Interviewer: The target is NAD(+) diphosphatase from Eubacteriales, possibly just one domain of it.

Target sequence: MPVVEVLVVNEFNEILLLKQNYISEKKWTVVSGYMVEGETVEEAVAREVKEETGQIVYRCQYVSSYYFEPKQLIMIGFIAFVKKSQFADSDEVDDLKWYKIDEVEEVIARENNCSGMHFDMCKHFLENTII

Starting minibinder: MTEEEVNEIREKLFDLAASEPENLEELVERAREYAKLLAEALEKAKDNPKYRKELVNNFIFSAFPLASQLLENGMSKEEVKEIFKGAVEAIKKQ

Co-folded model of the target and the binder:
Amino acid sequence: MPVVEVLVVNEFNEILLLKQNYISEKKWTVVSGYMVEGETVEEAVAREVKEETGQIVYRCQYVSSYYFEPKQLIMIGFIAFVKKSQFADSDEVDDLKWYKIDEVEEVIARENNCSGMHFDMCKHFLENTII
Amino acid sequence: MTEEEVNEIREKLFDLAASEPENLEELVERAREYAKLLAEALEKAKDNPKYRKELVNNFIFSAFPLASQLLENGMSKEEVKEIFKGAVEAIKKQ
């Protein structure tokens, strides 16, 4: 099944990142998860964001699809817009944190992880759409 | 420009972008006001690179829901870009 990869942005222009209990100081990732049968990609985005973080997506935007060679996964990339709310507990996530956009580059995972590339693609997409 | 002024502007921009409009006319009015407020704020912040950078970042990520909604309601890409033209021009100034 394809994986949805979601850059979550709130009304304060903060990016929601997740910490895995792995080792690198740049191991903060975006929300991601496998699609399940019987849902659209947009439904998968909303479900994964809610399940992993408790945030409610009110609008999402498709950015691009790509093949992530290191894990042999088809990634379907989105931006999801939420109003900032309390985090939900999740057994699969060690930590959740809102980062200002300027802080993201220093903490986002790039090695064997597509989060940094997705963040770059989202920025490029937004710049090209409005500017 | 002071930190209090920047924060006040951020709050106004948030209110315009985050609220659900009742109709297309209200959506257009909010987008026009957003673009105008941002352009004015960028002019006021022209000598403060930190505040200018924060305002630009706000535009890129927070204006998109407004732009996306305008397109979904039948506006052309050219019409949407015209609404944000003043803000984009202000961003391009150094």
């Amino acid at each position: 099944m394809p994986v949805v990869e979601v850059l979550v942005v709130n009304e304060f222009n903060e990016i929601l990142l997740l910490k895995q209990n792995y080792i690198s100081e740049k191991k903060w990732t975006v929300v991601s998860g496998y699609m399940v049968e019987g849902e659209t990609v947009e439904e998968a985005v909303a479900r994964e964001v809610k399940e992993e973080t408790g945030q409610i997506v009110y609008r999402c935007q498709y950015v691009s699809s790509y093949y992530f060679e290191p894990k042999q996964l088809i990634m379907i990339g989105f931006i999801a817009f939420v109003k900032k709310s309390q985090f939900a507990d999740s057994d699969e996530v060690d930590d959740l944190k809102w980062y200002k956009i300027d802080e993201v580059e220093e903490v986002i995972a790039r090695e064997n992880n597509c989060s940094g590339m997705h963040f770059d693609m989202c920025k490029h997409f937004l710049e090209n759409t409005i500017i | 420009m002071t930190e209090e002024e920047v924060n006040e502007i951020r709050e106004k921009l948030f209110d315009l972008a985050a609220s659900e409009p009742e109709n297309l006319e209200e959506l257009v009015e909010r987008a026009r006001e957003y673009a105008k407020l941002l352009a004015e704020a960028l002019e006021k912040a022209k000598d403060n690179p930190k505040y200018r950078k924060e305002l630009v970042n706000n535009f890129i990520f927070s204006a998109f829901p407004l732009a996306s909604q305008l397109l979904e309601n039948g506006m052309s890409k050219e019409e949407v870009k015209e609404i944000f033209k003043g803000a984009v021009e202000a961003i391009k100034k150094q």

All structures and outcomes here come from computation, not from experimental measurement.

What happens with K53R and F61Y in the binder?

Designer: The pair is predicted to be neutral, so the starting design stays. In helix 3, Phe61 lies against the target's Leu7, Val9, Asn13, Ile15, Ile101, Lys123 and Leu126. Tyrosine keeps Val9, Ile15, Ile101 and Leu126, suggesting that another aromatic ring can serve this largely hydrophobic patch. Arg53, like the lysine, only grazes target Asp102.

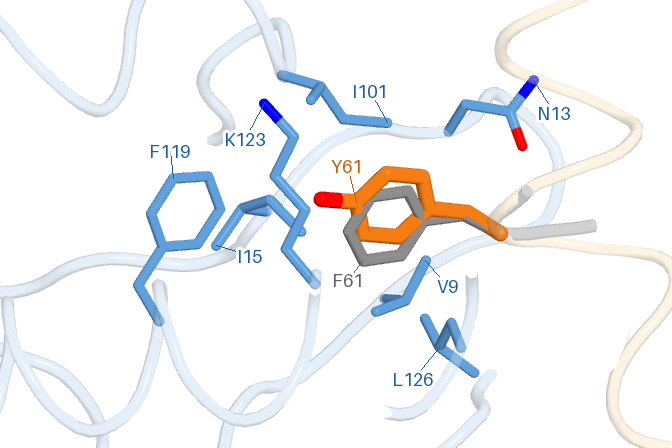
F61Y is shown with the old side chain gray, the new one orange and target residues, including Val9, Ile15, Ile101 and Leu126, blue. The close-ups each come from a single predicted structure, whose polar contacts are dashed; the text goes by what most predictions agree on, which may be fewer bonds.

Interviewer: And K77Q with V88Q, in helix 4?

Designer: Predicted affinity is about the same, and neither is kept. Position 77 skims target Thr129 with either side chain. Position 88 trades nonpolar contact with target Ile131 for a hydrogen bond to the backbone of neighbouring Ile130, while binder Asn58 loses its backbone hydrogen bond to target Asn13. The gain and losses may cancel.

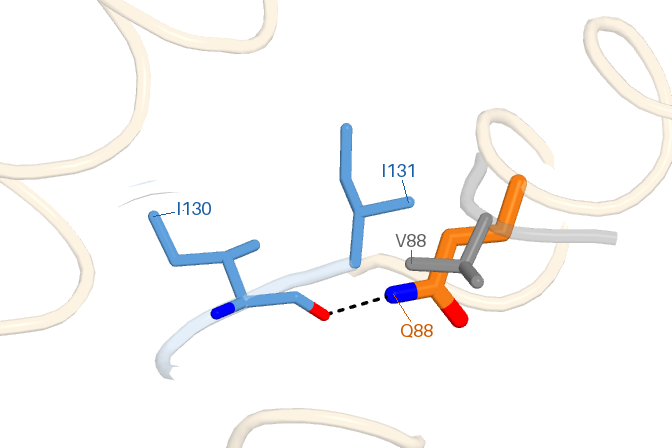
V88Q is shown beside target Ile130 and Ile131.

Interviewer: What about E20M and P65I?

Designer: This variant ranks level with the start and is set aside. Loop position 20 has no lasting target contact either way. In helix 3, Pro65 touches target Phe81, and the larger isoleucine also reaches Arg59 and Gln61. Further contacts form nearby, but binder Asn57 and Asn58 lose hydrogen bonds to target Asp102 and Asn13. One side of the interface seems to gain at the other's expense.

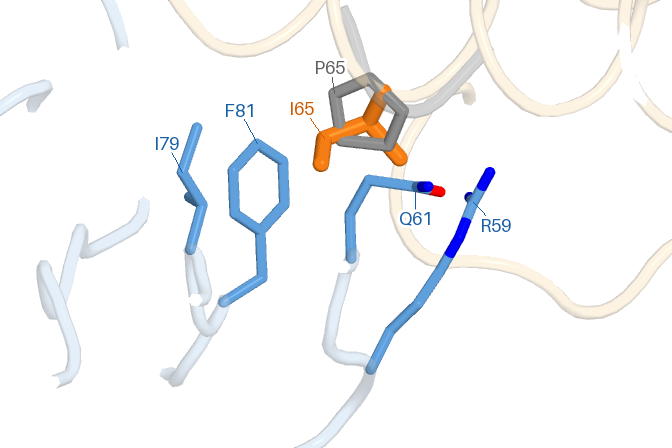
P65I is shown with target Arg59, Gln61, Ile79 and Phe81, the old binder overlaid on the new pose.

Interviewer: How do F14K and F61E fare?

Designer: They are predicted to impair binding and are dropped. Phe14, in helix 1, normally rests against target Glu11, and Phe61 covers the hydrophobic patch. The variant cannot be placed reliably, so its contacts are unknown. Burying a glutamate among nonpolar side chains would be costly, a plausible cause, although F14K may contribute.

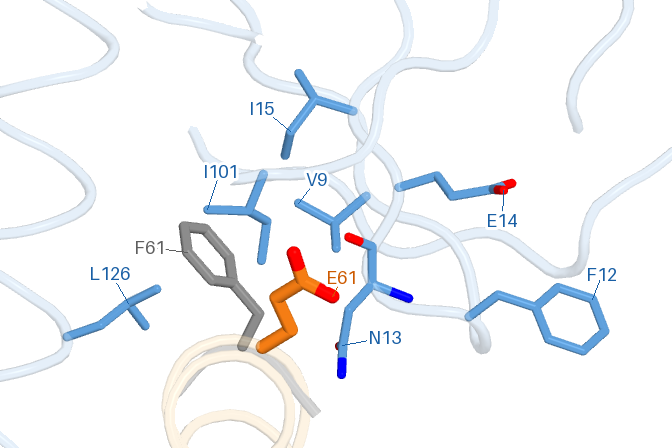
F61E is overlaid on the earlier pose, among target residues including Val9, Ile15, Ile101 and Leu126.

Interviewer: What do K53Y and N58S do?

Designer: They are expected to leave affinity much as it is, so neither is adopted. In the starting helix 3, Lys53 hardly reaches target Asp102, while Asn58 hydrogen bonds to target Asn13 through both backbone and side chain. Serine is shorter and still polar, but the variant's placement is too uncertain to tell whether those bonds survive.

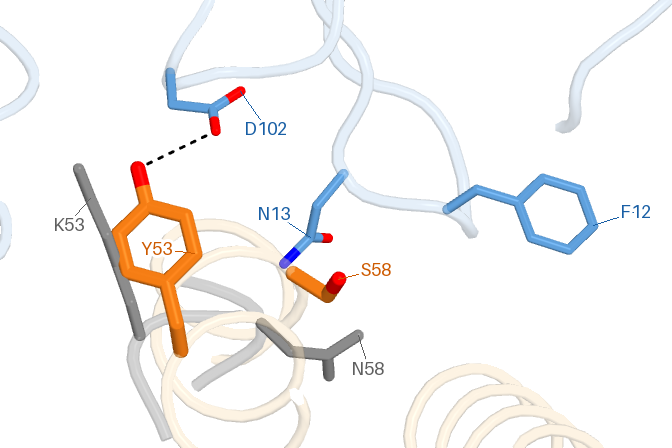
N58S and K53Y are shown with target Phe12, Asn13 and Asp102.

Interviewer: And F64E with V88I?

Designer: Predicted affinity is lower, and the start remains the best design so far. Phe64, in helix 3, nestles against target Gln61, Phe81, Phe125, Leu126 and Thr129, and Val88 meets target Ile131. No dependable arrangement emerges for the variant. I suspect exchanging a ring for a charge matters more than enlarging the valine, but the replacements are not separated.

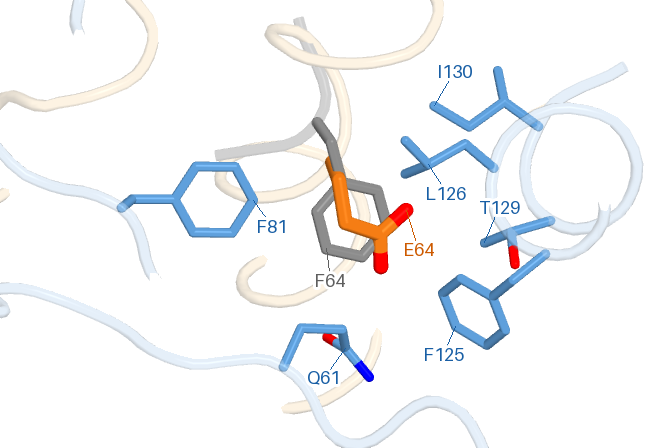
F64E is shown with target residues including Gln61, Phe81, Phe125 and Leu126.

Interviewer: What about F64Y with Q69N?

Designer: That combination is predicted to be neutral and is not retained. Tyrosine preserves the ring that Phe64 presents to target Phe81, while asparagine shortens a helix 3 side chain that leans on target Arg59. Keeping the ring may explain the tolerance, though the new contacts are unresolved.

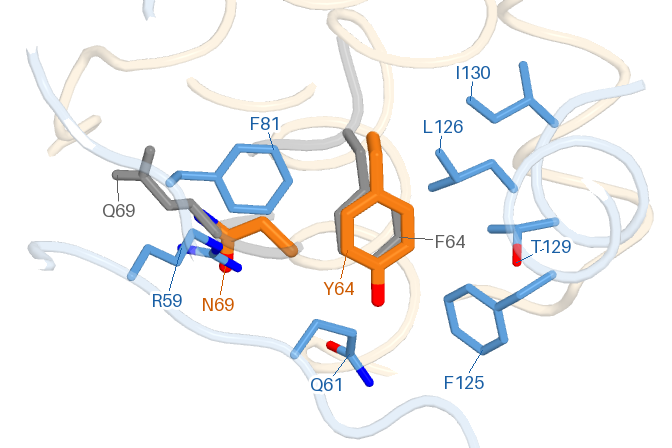
F64Y and Q69N are shown with target residues including Arg59, Gln61, Phe81 and Leu126.

Interviewer: How does F59Q with A63T compare?

Designer: It ranks about the same, so nothing changes. Both helix 3 positions face target Ile130, Phe59 closely and Ala63 only marginally. The result hints that this phenylalanine is dispensable, but without a trustworthy model of the complex I cannot say how the polar side chains fit.

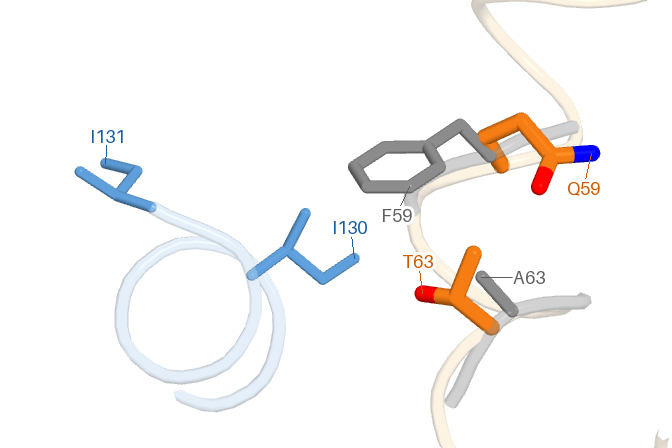
F59Q and A63T are shown beside target Ile130 and Ile131.

Interviewer: And F14L with I60K?

Designer: Again, little change in affinity is expected, and both are left behind. Leucine keeps position 14, originally against target Glu11, hydrophobic. Ile60, in helix 3, contacts target Leu126 and Glu127. Lysine's long carbon chain and positive tip might suit that mixed surface, but where this variant sits is unclear.

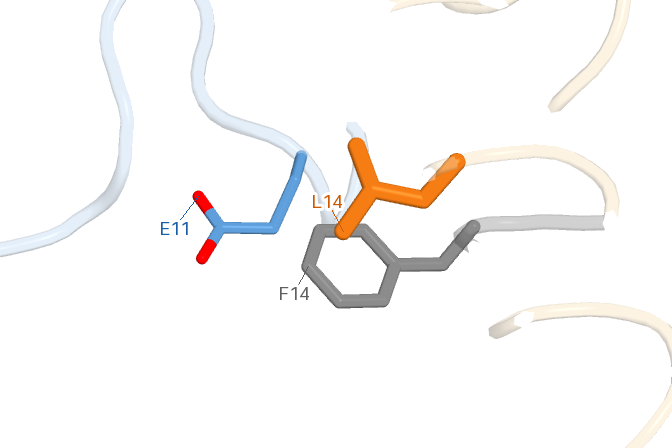
F14L is shown beside target Glu11.

Interviewer: What if F14L comes with A63D?

Designer: That pair is predicted to be deleterious and is discarded. Its contacts cannot be assigned with confidence. Since F14L is tolerated alongside I60K, suspicion falls on the aspartate, which would put a charge where Ala63 approaches the target's nonpolar Ile130. That remains an inference.

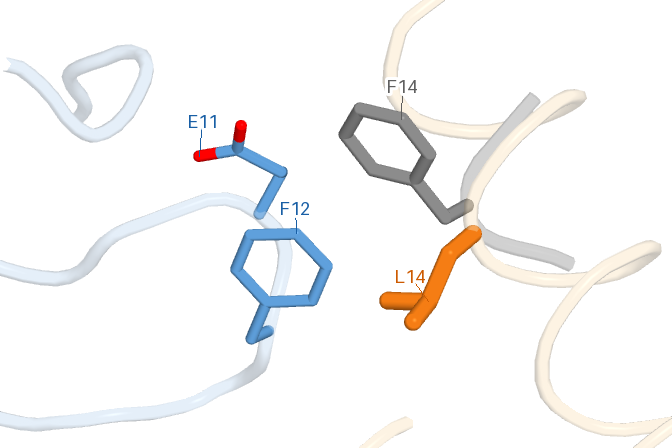
F14L is overlaid on the earlier pose, near target Glu11 and Phe12.

Interviewer: What comes of F59T and Q69Y?

Designer: Predicted affinity hardly moves, and the start stands. The original side chains contact target Ile130 and Arg59, respectively, and the variant's binding geometry is uncertain. Position 59 again seems able to do without its ring, and position 69 appears to accept different sizes.

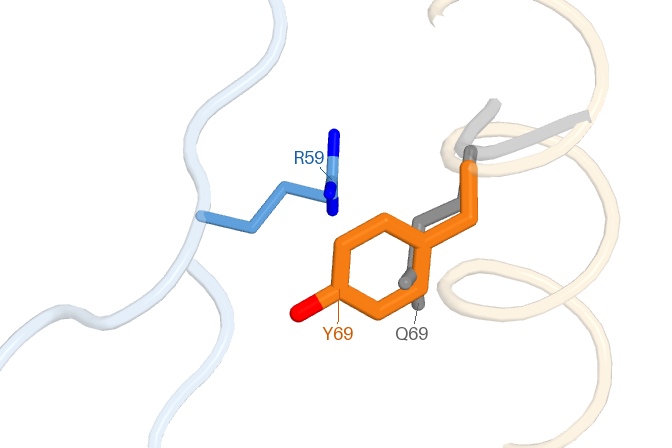
Q69Y is overlaid on the earlier pose, beside target Arg59.

Interviewer: And F14M with E72D?

Designer: Together they are expected to enhance affinity greatly, making this the best design so far. Flexible Met14 settles against target Phe12, whereas Phe14 meets Glu11. Asp72, in helix 3, keeps the salt bridge to target Arg59 with a shorter side chain. Elsewhere, binder Ala18 meets target Glu11, and binder Glu20 forms a salt bridge with target Lys83.

There are apparent costs: binder Glu54 approaches the similarly charged target Asp102, and binder Asn58 and Gln69 lose packing against target Asn13 and Arg59. The binder may be seated better overall, but neither replacement can take the credit alone.

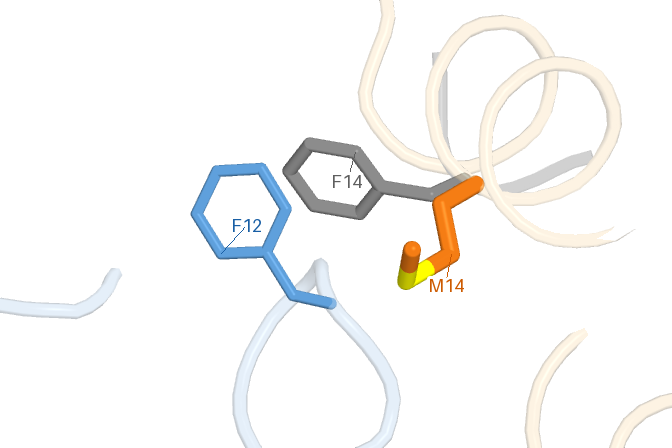
F14M is shown beside target Phe12, the old binder overlaid on the new pose.

Interviewer: On that design, what do A63H and A67S do?

Designer: They are predicted to improve binding, and both are carried forward. His63 lies against target Ile130, as the alanine now does, perhaps offering more surface without aspartate's negative charge. Position 67, also in helix 3, has no persistent target contact before or after. Binder Asn57 gains a hydrogen bond to target Lys123, while binder Glu54, Ile60 and Phe61 lose packing against target Asp102, Ile131 and Leu7, respectively. The benefit could come from either replacement or both.

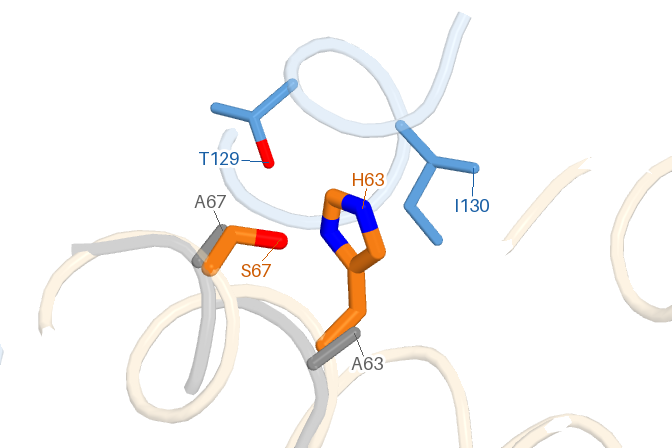
A63H and A67S are shown with target Thr129 and Ile130.

Interviewer: How about F59Y and Q69F?

Designer: This variant ranks far lower than the best design so far and is rejected. Tyr59 still rests on target Ile130, and Phe69, like the glutamine, only brushes target Arg59. Binder Ala18 loses contact with target Phe12, but these small differences do not explain so large a drop.

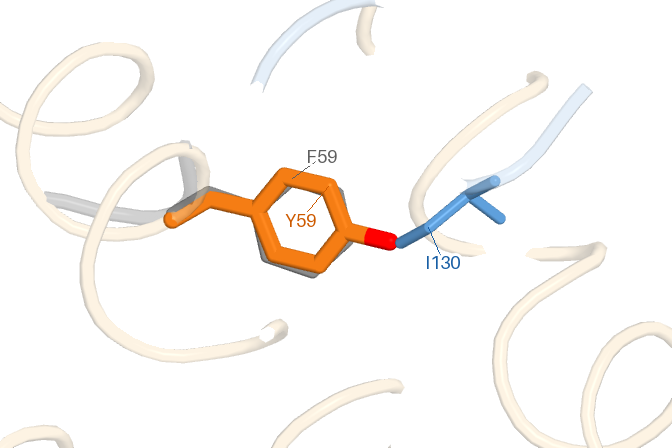
F59Y is shown beside target Ile130.

Interviewer: And F64Q with Q69D?

Designer: They are expected to reduce affinity sharply, so neither stays. Gln64 hydrogen bonds to target Gln61 and still touches Leu126, but gives up the ring's contacts with Phe81 and Thr129. Asp69 loses even the faint contact with target Arg59. Despite some gains elsewhere, polar bonding seems a poor substitute for broad aromatic packing, though Q69D may share the blame.

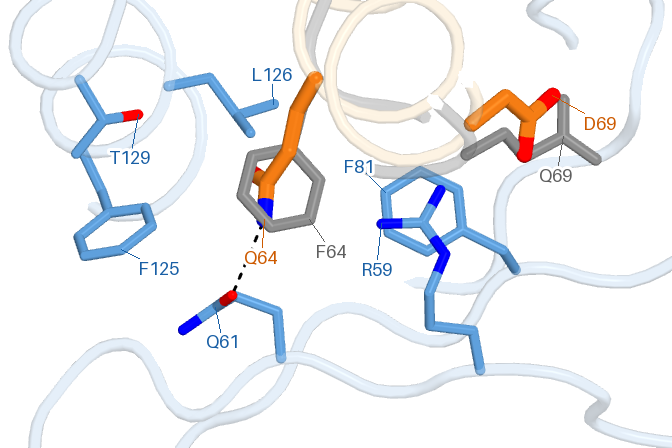
F64Q and Q69D are shown with target residues including Arg59, Gln61, Phe81 and Leu126.

Interviewer: What happens with E54Q and F64Y?

Designer: Predicted affinity is lower, and the pair is dropped. Gln54, in helix 3, removes the like charge near target Asp102, which gains a salt bridge with binder Arg10. Tyr64 hydrogen bonds to target Gln61 and keeps most of the ring's packing, but loses Thr129. Much of that looks favorable, so the contacts leave the result unexplained. F64Y belongs to a neutral pair earlier, so the accompanying replacement or the changed background may matter.

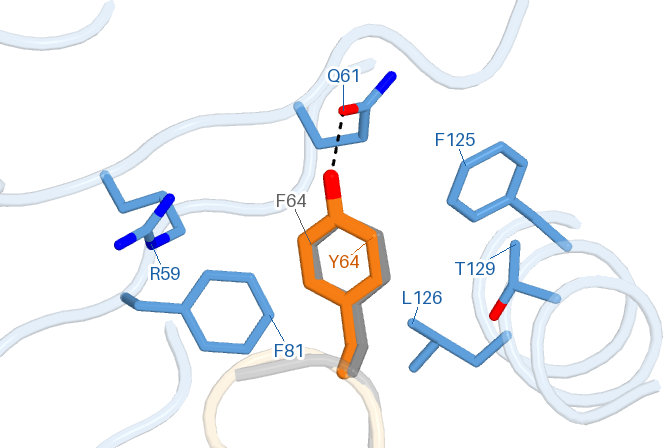
F64Y is shown with target residues including Gln61, Phe81, Leu126 and Thr129.

Interviewer: What about A17N and K53H?

Designer: They are predicted to be neutral and are not kept. In helix 1, Ala17 grazes target Glu11, and asparagine also skims Asn13. His53 just reaches target Asp102, whereas Lys53 now has no stable contact. Such glancing encounters probably contribute little.

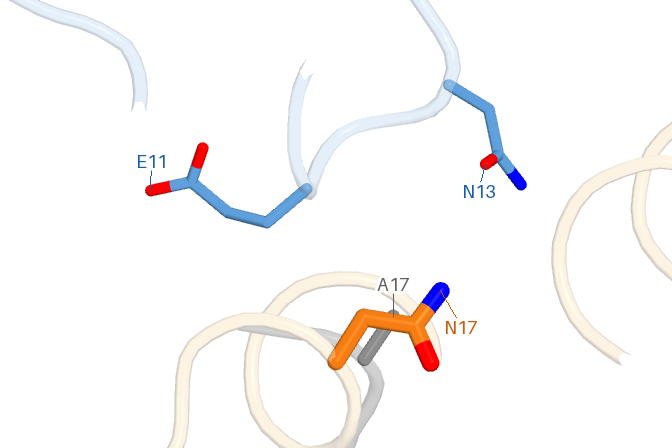
A17N is shown with target Glu11 and Asn13.

Interviewer: Which design comes out best overall?

Designer: The one carrying F14M, A63H, A67S and E72D. Its predicted affinity is far higher than the start's, and its interface is modelled with confidence.

Final sequence: MTEEEVNEIREKLMDLAASEPENLEELVERAREYAKLLAEALEKAKDNPKYRKELVNNFIFSHFPLSSQLLDNGMSKEEVKEIFKGAVEAIKKQ

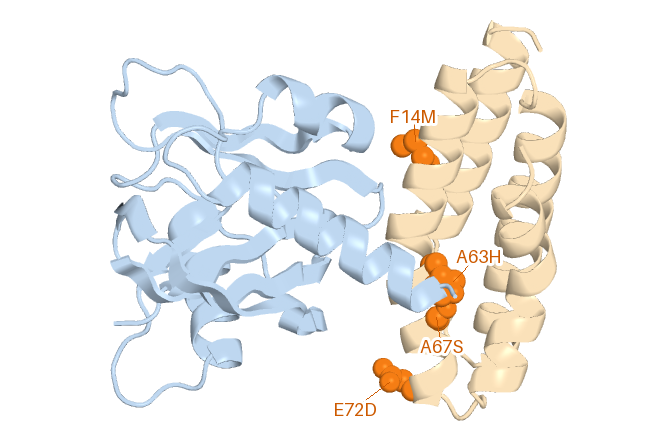
The whole final complex is shown with the target pale blue, the binder pale orange and the side chains that differ from the start as orange spheres.

Interviewer: So what does this target want from a binder?

Designer: The predictions favor an aromatic centre on helix 3: Phe61 against the target's Val9, Ile15, Ile101, Phe119 and Leu126, and Phe64 against its Gln61, Phe81, Leu126 and Thr129. Beside them, binder Ile60 meets target Leu126, and binder Phe59 and His63 cover target Ile130, with the histidine favored together with Ser67.

Around that centre they favor polar partners: binder Asn57 for target Asp102 and Lys123, binder Asn58 and Ser62 for target Asn13, and acidic side chains at binder positions 20 and 72 for target Lys83 and Arg59. The largest predicted gain pairs the short Asp72 with a flexible, hydrophobic Met14 against target Phe12.

They disfavor variants with a negative charge at binder position 61, 63 or 64, as well as F64Q with Q69D, E54Q with F64Y, and F59Y with Q69F. Because every replacement comes with a partner, these preferences are firmer for the pairs than for any single residue.